# Mutations in a nanobody designed against an actinomycete cupin domain

The target was a cupin domain from Actinomycetes, possibly one part of a larger protein. Its site combined exposed β-strands with neighboring loops. Every structure and binding outcome described here came from computation, with no experimental measurement.

Target sequence: MGRRISGGNSLEIWRLRLPPNTSVEGVPHAPGTNEHLLVAAGRLTAGPTNDPRELAAGDLLAFAGDAPHTYRTTKTAADVTVVIASPVQT

Starting nanobody: QVQLVETGGGLVQAGGSLRLSCAASGNISNIYRMGWYRQAPGKQRELVAAISIYDNTKYADSVQGRFTISRDNAKNAVYLQMNSLTPEDTAVYFCNALYPDGPRLGWLDLYWGQGTQVTVSS

Backbone model:
């Protein structure tokens, strides 16, 4: 876990490891939060709940992290770097 | 390894209330995200409610306003308060958690509990 504050945002970096056949619904983050997913291994369907995208290793997806979003695997596990950029409240 | 244990299920009359607990073998203040799911016979498992490490919450539309997820770090437990129950809420309820106990700091693994039965009679 790494947390940095830069340009009025905090950055969190997580490495998410999901087994096959898994669906996890993300909890919307603070208003103004953006989320970036970089798939390190496997395949992942992820993003806004109403428009998730299929991702493979090496793919990057960015989406608004302050709205409903999902992470889903089917046949393969997935290993995903998650970068969450949230506005800092003074 | 984190273990999750659900308690608090049982039989209740329609209109009644139950409170489910999800206890973790690790410190729950470290749980990045915990969710409650339910599975009725013949149906797919569905999200009921989730809470983040920052206490942000999400609810399924079908339970919004009736169920409340909360965390009590002093009791090392996450709760699901279920009010105004109907027979359609009958299911096995499972908790799961994303917990940072992978081989390196910041690595999140997913853990599931074994489930607890909730039965709402008319």
């Amino acid at each position: 876990m790494g947390r940095r504050i830069s340009g009025g945002n905090s950055l969190e970096i997580w490495r998410l490891r999901l087994p096959p056949n898994t669906s996890v619904e993300g909890v919307p983050h603070a208003p103004g939060t953006n989320e970036h997913l970089l798939v390190a291994a496997g395949r992942l369907t992820a993003g806004p709940t109403n428009d998730p995208r299929e991702l493979a290793a090496g793919d990057l997806l960015a989406f608004a992290g302050d709205a409903p979003h999902t992470y889903r695997t089917t046949k393969t596990a997935a290993d995903v770097t998650v970068v969450i950029a949230s506005p800092v409240q003074t | 390894q984190v273990q999750l244990v659900e308690t608090g299920g049982g039989l209740v009359q329609a209109g009644g209330s139950l409170r489910l607990s999800c206890a973790a073998s690790g410190n729950i203040s470290n749980i990045y995200r915990m969710g409650w799911y339910r599975q009725a016979p013949g149906k797919q498992r569905e999200l009921v409610a989730a809470i983040s490490i920052y206490d942000n919450t999400k609810y399924a539309d079908s339970v919004q306003g009736r169920f409340t997820i909360s965390r009590d770090n002093a009791k090392n437990a996450v709760y699901l308060q279920m009010n105004s129950l109907t027979p359609e809420d009958t299911a096995v309820y499972f908790c799961n958690a994303l917990y940072p106990d992978g081989p390196r700091l910041g690595w999140l693994d997913l853990y599931w509990g074994q489930g607890t039965q909730v039965t709402v009679s008319s």

Residues were numbered sequentially along each chain, not by an antibody scheme. One target strand presented Glu12, Trp14, Arg15, Leu16 and Arg17, while Val24 and Glu25 led into a loop containing Val27, Pro28 and His29. The binder's CDR3 paired with that strand, backbone to backbone, through Gly106 and Leu108. Its CDR1, CDR2 and framework covered the adjoining surface. Each step mutated the best design so far, called the incumbent.

## Step 1: Glu104 and Val107

Relative to the starting design, glutamate in place of Arg104 and valine in place of Trp107 made a better predicted binder, and both were carried forward.

In CDR3, Val107 packed against target Arg15 and Arg17, as tryptophan had, and position 104 made no steady contact in either form. Binder Arg33 gained a salt bridge to target Glu25. Valine's preference for strand conformations may have helped, as may the added negative charge near an arginine-rich surface, but the two mutations were not tested separately.

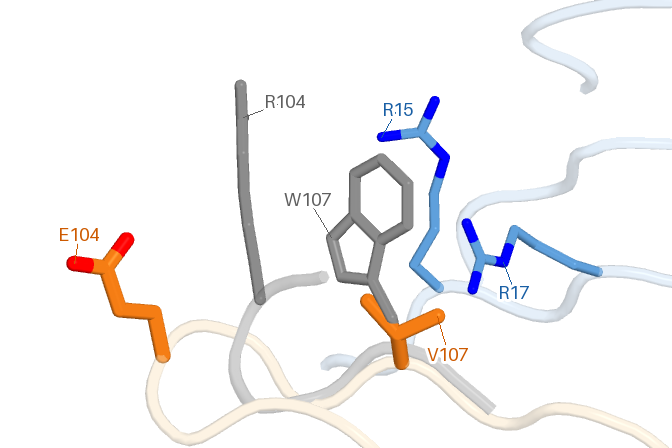
Valine in place of Trp107 and glutamate in place of Arg104 with target Arg15 and Arg17, with old side chains gray, new ones orange and target residues blue. Each close-up shows one of several predicted models, with close polar atoms joined by dashes; the text follows the consensus of the predictions, so the two can differ.

## Step 2: Ile33 and Glu109

Applied to the incumbent, isoleucine in place of Arg33 and glutamate in place of Asp109 disfavored predicted binding and were not kept.

CDR1 Arg33 had packed on target Val24 and engaged Glu25 through a salt bridge and a hydrogen bond to its backbone. Isoleucine exchanged all this for packing on Val27, although binder Lys58 took up a salt bridge to Glu25. Glu109 preserved the salt bridge to target Arg17, which made position 33 the likelier source of the loss.

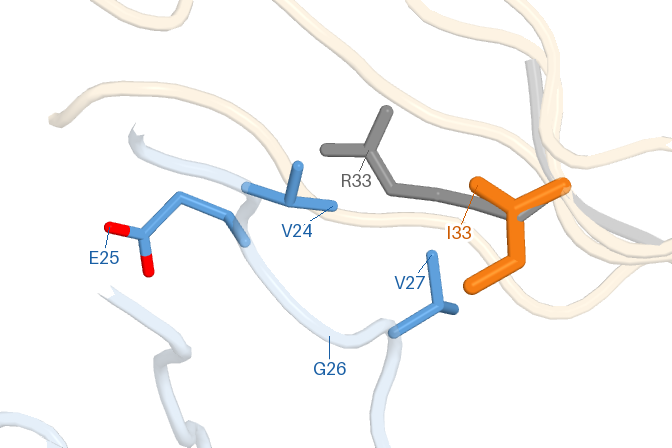
Isoleucine in place of Arg33 with target Val24, Glu25, Gly26 and Val27.

## Step 3: Asn108

Our model suggested that asparagine in place of Leu108 severely hindered recognition of the target, and the incumbent stood.

Leu108 had packed on target Trp14 and Leu16 while its backbone bonded to Arg15 and Arg17. With asparagine, no reliable pose emerged. Although the two side chains are similar in size, a polar amide is costly to bury, so hydrophobic packing here probably anchored the strand pairing.

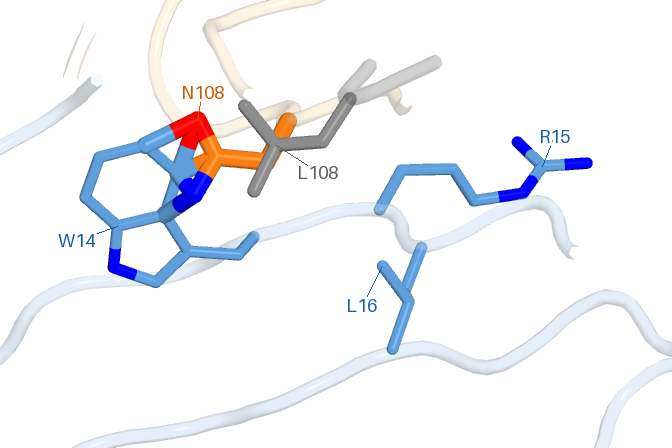
Asparagine in place of Leu108 with target Trp14, Arg15 and Leu16.

## Step 4: Gln32 and Glu108

The variant with glutamine in place of Tyr32 and glutamate in place of Leu108, set against the incumbent, was a far weaker predicted binder and was discarded.

The complex could not be modelled with confidence. Both original residues had packed on target Trp14, and both replacements were polar. A charge at position 108 was plausibly enough to cause the loss, given the asparagine result, so the role of Tyr32 remained open.

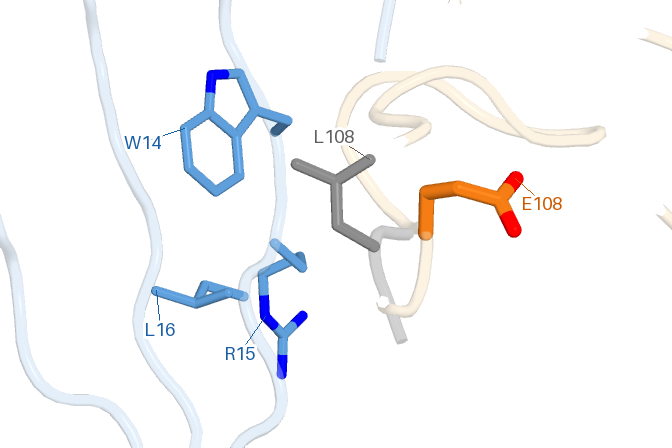
Glutamate in place of Leu108 with target Trp14, Arg15 and Leu16.

## Step 5: Val110

Valine in place of Leu110 probably left the binder holding the target less tightly in the model, and leucine was retained.

Leu110 had spanned target Pro19 and Val24, whereas valine packed on Leu18 and Pro19. Binder Leu98 picked up Val24, but the salt bridge between binder Arg33 and target Glu25 disappeared. The shorter side chain apparently lacked the reach to fill this hydrophobic patch as well.

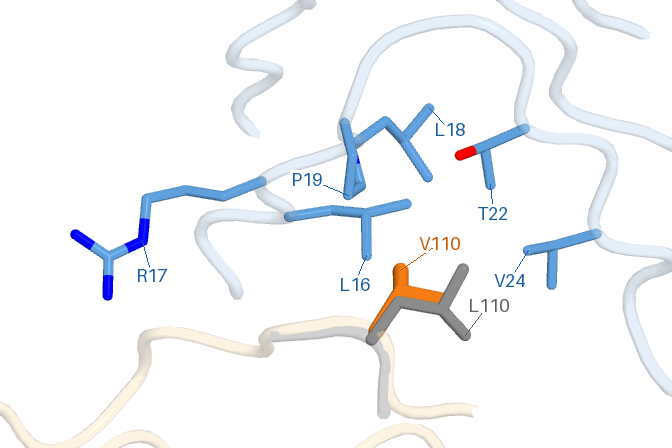
Valine in place of Leu110 with target Leu16, Arg17, Leu18, Pro19, Thr22 and Val24.

## Step 6: Ile100

It seemed from the prediction that the variant with isoleucine in place of Pro100 bound much less strongly than the incumbent, which stayed unchanged.

Pro100 had only grazed target Trp14, yet the variant had no dependable docking position. So small a contact did not explain the loss. Proline restricts the backbone and may have helped to shape CDR3 in this particular sequence.

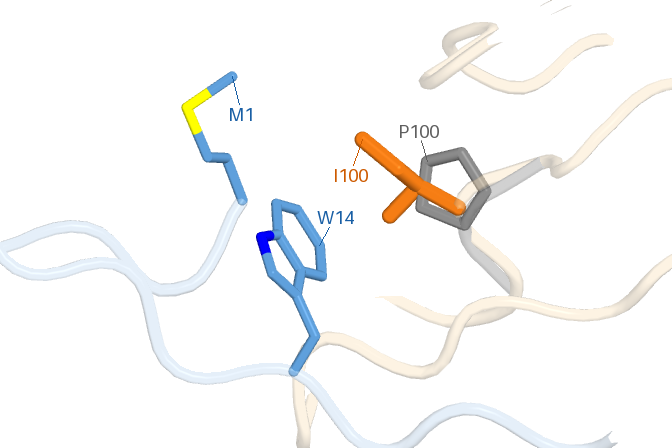
Isoleucine in place of Pro100 with target Met1 and Trp14.

## Step 7: Ala107, Ile109 and Met110

Relative to the incumbent, alanine in place of Val107, isoleucine in place of Asp109 and methionine in place of Leu110 made a far poorer predicted binder. None was kept.

The pose changed. Ala107 moved to target Ile13, Ile109 took over the packing on Arg15 and Arg17, and Met110 left Pro19 and Val24 to pack on Leu16 and pair with the Arg15 backbone. CDR3 thus appeared to have slid along the strand. Losing the Asp109 salt bridge to Arg17 may have loosened its register, although no single mutation could be blamed.

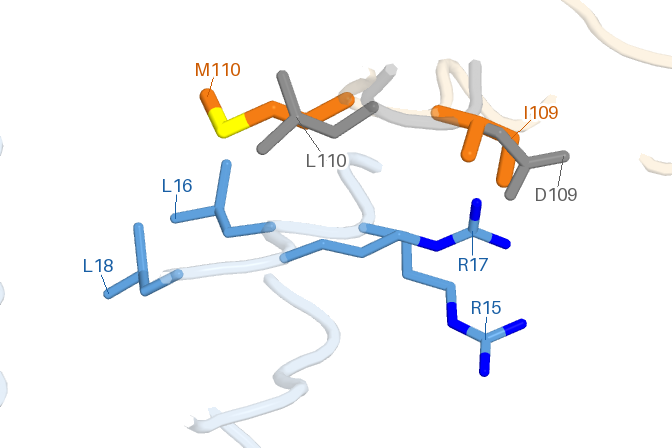
Methionine in place of Leu110 and isoleucine in place of Asp109 with target Arg15, Leu16, Arg17 and Leu18, the old binder superposed on the new.

## Step 8: Asp32 and Pro105

Applied to the incumbent, aspartate in place of Tyr32 and proline in place of Leu105 strongly disfavored predicted binding, and both were dropped.

No convincing complex was obtained. Aspartate removed the ring that had packed on target Trp14 and brought a negative charge near Glu12. Leu105 had made no steady contact, but proline could have distorted the backbone just ahead of the paired strand. Either mutation might have been responsible.

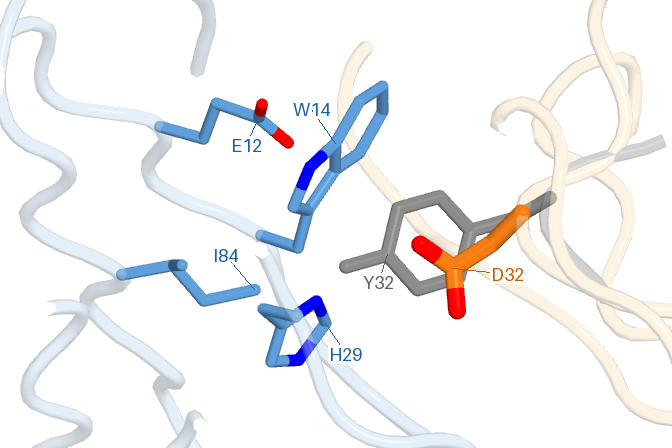
Aspartate in place of Tyr32 with target Glu12, Trp14, His29 and Ile84.

## Step 9: Ile33 and Met105

Our model suggested that isoleucine in place of Arg33 and methionine in place of Leu105 hindered recognition, so the incumbent remained.

Position 105 stayed clear of the target. Ile33 again packed on target Val27 and gave up Val24 and Glu25, while a new hydrogen bond from binder Tyr32 to target Glu12 evidently did not compensate. A second loss with a different companion mutation strengthened the case against isoleucine here.

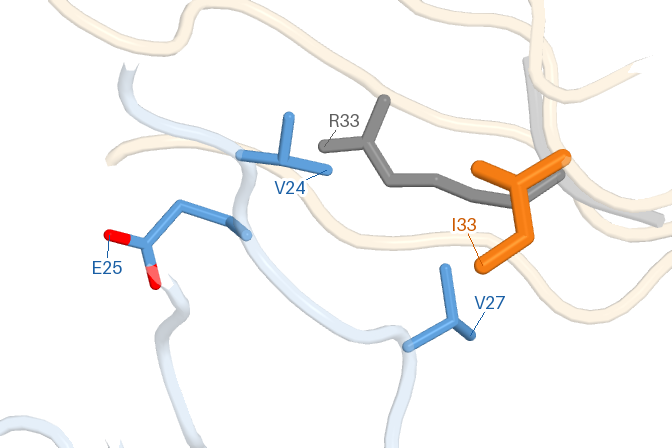
Isoleucine in place of Arg33 with target Val24, Glu25 and Val27.

## Step 10: Val51 and Met54

The variant with valine in place of Ile51 and methionine in place of Tyr54, set against the incumbent, was a much weaker predicted binder and was rejected.

In CDR2, Tyr54 had packed on target Glu12 and hydrogen-bonded to it. Methionine, which has no hydroxyl, lost that hold and merely brushed Arg3. Position 51 lay at the margin of target Val27 in both forms, so the tyrosine was the more probable loss.

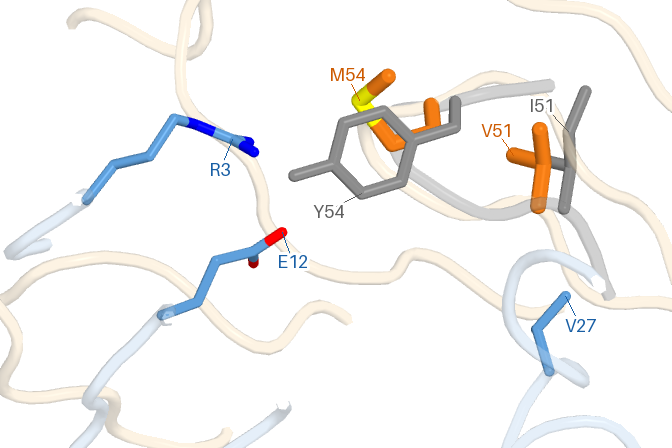
Methionine in place of Tyr54 and valine in place of Ile51 with target Arg3, Glu12 and Val27.

## Step 11: Arg56

Arginine in place of Asn56 probably left the binder holding the target more tightly in the model, and this variant became the incumbent.

Asn56 had hydrogen-bonded to the backbone of target Pro28. Arginine gave up that bond and packed on His29 and Ala30, farther along the loop. No salt bridge appeared, which suggested that the benefit came from the reach and packing surface of the longer side chain.

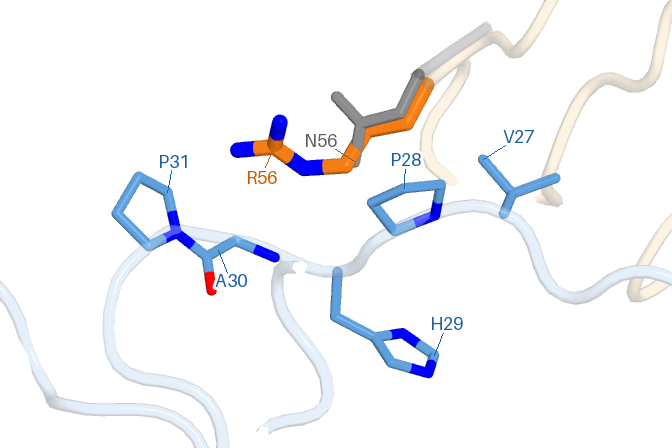
Arginine in place of Asn56 with target Val27, Pro28, His29, Ala30 and Pro31.

## Step 12: Tyr33 and Met98

It seemed from the prediction that the variant with tyrosine in place of Arg33 and methionine in place of Leu98 bound about as strongly as the incumbent, which it did not replace.

Met98 packed on target Leu16, as leucine had. Tyr33 lost the salt bridge to target Glu25 but, unlike isoleucine, kept the bond to its backbone and packed across Val24, Glu25 and Val27. Positive charge therefore appeared dispensable when a long side chain could still donate that hydrogen bond.

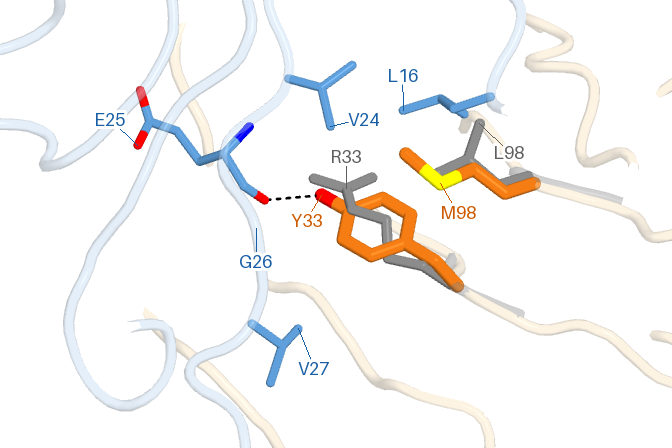
Tyrosine in place of Arg33 and methionine in place of Leu98 with target Leu16, Val24, Glu25, Gly26 and Val27.

## Step 13: Tyr33, Ile57 and Asn101

Relative to the incumbent, tyrosine in place of Arg33, isoleucine in place of Thr57 and asparagine in place of Asp101 made a better predicted binder. All three were carried forward.

Tyr33 lay along the target from Val24 to Val27 and kept the bond to the Glu25 backbone. Ile57, like threonine, scarcely reached target Val27, while Asn101 came into faint contact with Arg17. Framework Tyr37 shifted its hydrogen bond from the side chain of target Glu25 to its backbone. Tyrosine made the most visible difference, but it had brought no gain alongside Met98, so the credit belonged to the combination.

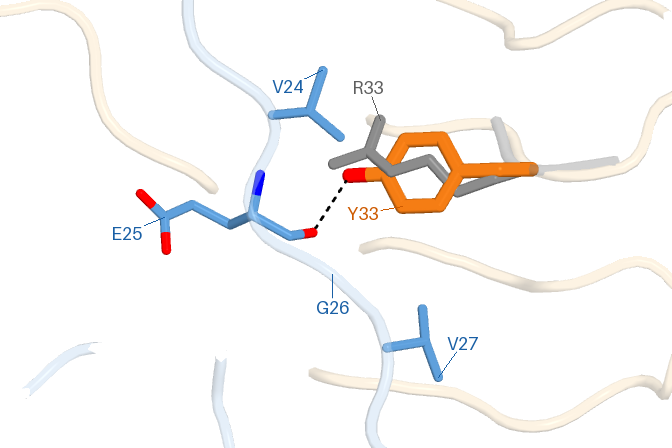
Tyrosine in place of Arg33 with target Val24, Glu25, Gly26 and Val27.

## Step 14: Phe32 and Gly52

Applied to the incumbent, phenylalanine in place of Tyr32 and glycine in place of Ser52 disfavored predicted binding and were set aside.

Tyr32 by now packed on target Glu12 and Trp14 and hydrogen-bonded to Glu12. Phenylalanine retained only Trp14, consistent with a useful role for the hydroxyl. Position 52 remained peripheral to target Val27, although glycine could also have made CDR2 more flexible.

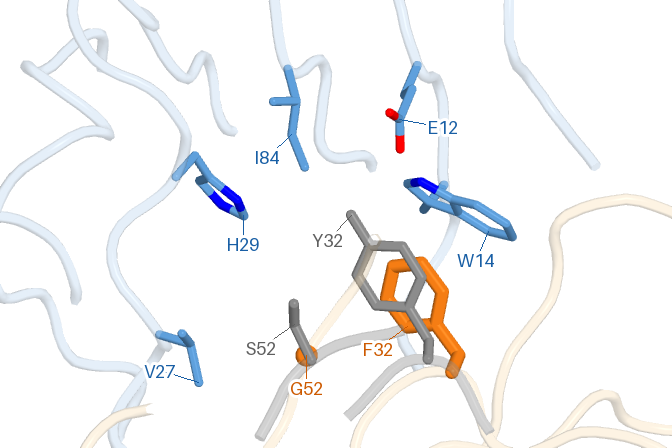
Phenylalanine in place of Tyr32 and glycine in place of Ser52 with target Glu12, Trp14, Val27, His29 and Ile84.

## Step 15: Leu33, Lys56 and Gln58

Our model suggested that leucine in place of Tyr33, lysine in place of Arg56 and glutamine in place of Lys58 hindered recognition, and the incumbent was kept.

Leu33 held only target Val27, much as isoleucine had. Lys56 preserved the charge but lost the packing on target His29 and Ala30. Gln58 kept Val27 and Pro28, added Pro68 and bonded to the Gly26 backbone, yet these gains apparently fell short of the losses.

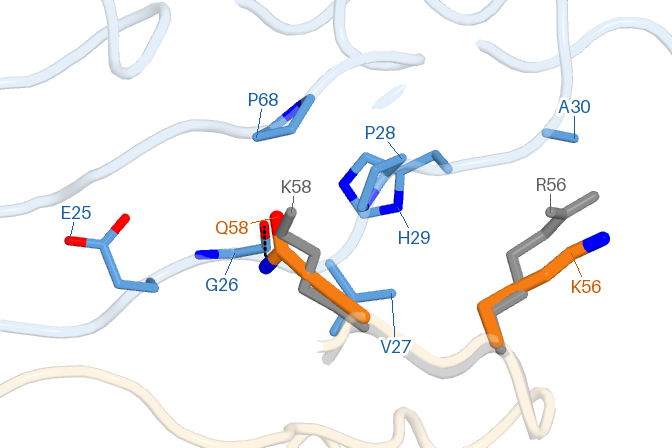
Glutamine in place of Lys58 and lysine in place of Arg56 with target Glu25 through Ala30 and Pro68.

## Step 16: Gln32 and Phe108

The variant with glutamine in place of Tyr32 and phenylalanine in place of Leu108, set against the incumbent, was a far weaker predicted binder and was not adopted.

Phe108 maintained the packing on target Trp14 and the backbone pairing with Arg15 and Arg17. Gln32 lost Trp14 and only skimmed Glu12. The contacts therefore pointed toward position 32, although a poor fit of the bulkier phenylalanine could not be excluded.

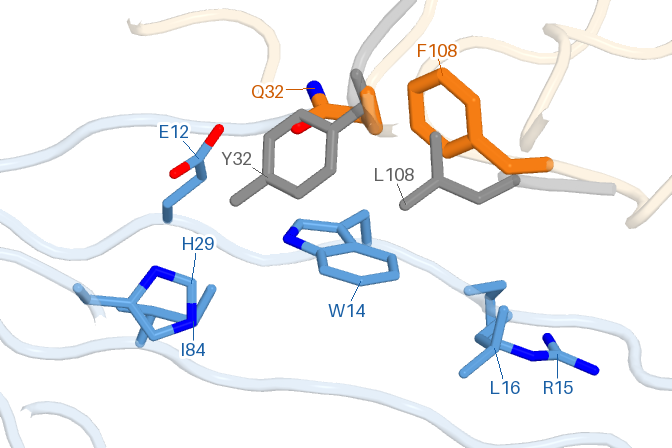
Phenylalanine in place of Leu108 and glutamine in place of Tyr32 with target Glu12, Trp14, Arg15, Leu16, His29 and Ile84.

## Step 17: Asn52 and Ile100

Asparagine in place of Ser52 and isoleucine in place of Pro100 probably left the binder holding the target more tightly in the model, and both were kept.

Ile100 packed on target Trp14, which proline had only grazed, while Asn52 lightly touched Val27 and His29. The added hydrophobic packing was a plausible benefit, yet isoleucine alone had been very unfavorable in step 6. Its effect apparently depended on Asn52 or on the mutations accepted since then, including neighboring Asn101. The contacts did not reveal which.

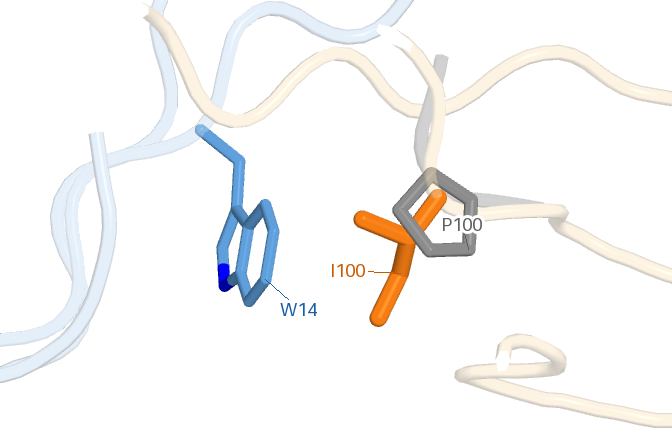
Isoleucine in place of Pro100 with target Trp14.

## The resulting design

The step 17 variant was the best overall, with a confidently modelled interface and far better predicted binding than the start. It carried Tyr33, Asn52, Arg56, Ile57, Ile100, Asn101, Glu104 and Val107.

Final nanobody: QVQLVETGGGLVQAGGSLRLSCAASGNISNIYYMGWYRQAPGKQRELVAAINIYDRIKYADSVQGRFTISRDNAKNAVYLQMNSLTPEDTAVYFCNALYINGPELGVLDLYWGQGTQVTVSS

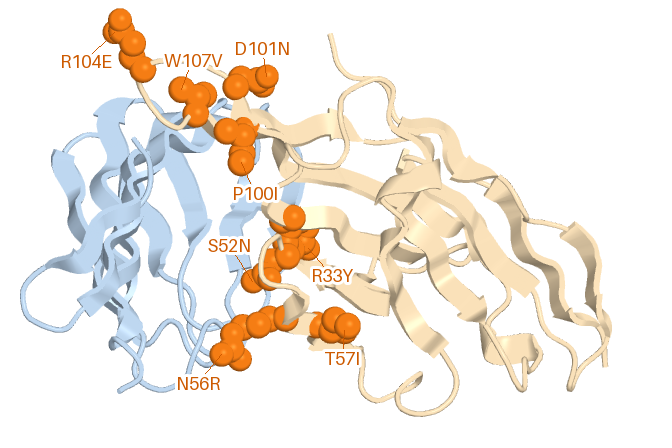
The whole final complex, with the target pale blue, the binder pale orange and side chains that differ from the start as orange spheres.

## What the target wanted from a binder

The predictions favored a CDR3 paired with the target backbone at Arg15 and Arg17, supported by hydrophobic side chains. Binder Leu108 covered target Trp14 and Leu16, Leu98 met Leu16, and Leu110 reached from Leu18 and Pro19 to Val24. Valine sufficed at 107, while an acidic residue at 109 complemented target Arg17. Isoleucine at 100 added packing on Trp14, but was favored only in the later sequence.

Outside CDR3, the favored side chains combined packing with hydrogen bonding: tyrosines at 32 and 54 for target Glu12, and tyrosine or arginine at 33 for Val24 and the Glu25 backbone. Binder Arg56 and Lys58 covered the target loop from Val27 to Ala30, with framework Tyr37 and Leu47 against Glu25.

The clearest changes to avoid were a polar residue at 108 and the shorter valine at 110. Designs with isoleucine or leucine at 33, or without tyrosine at 32 or 54, were also predicted to bind worse, although those changes were only tested alongside others.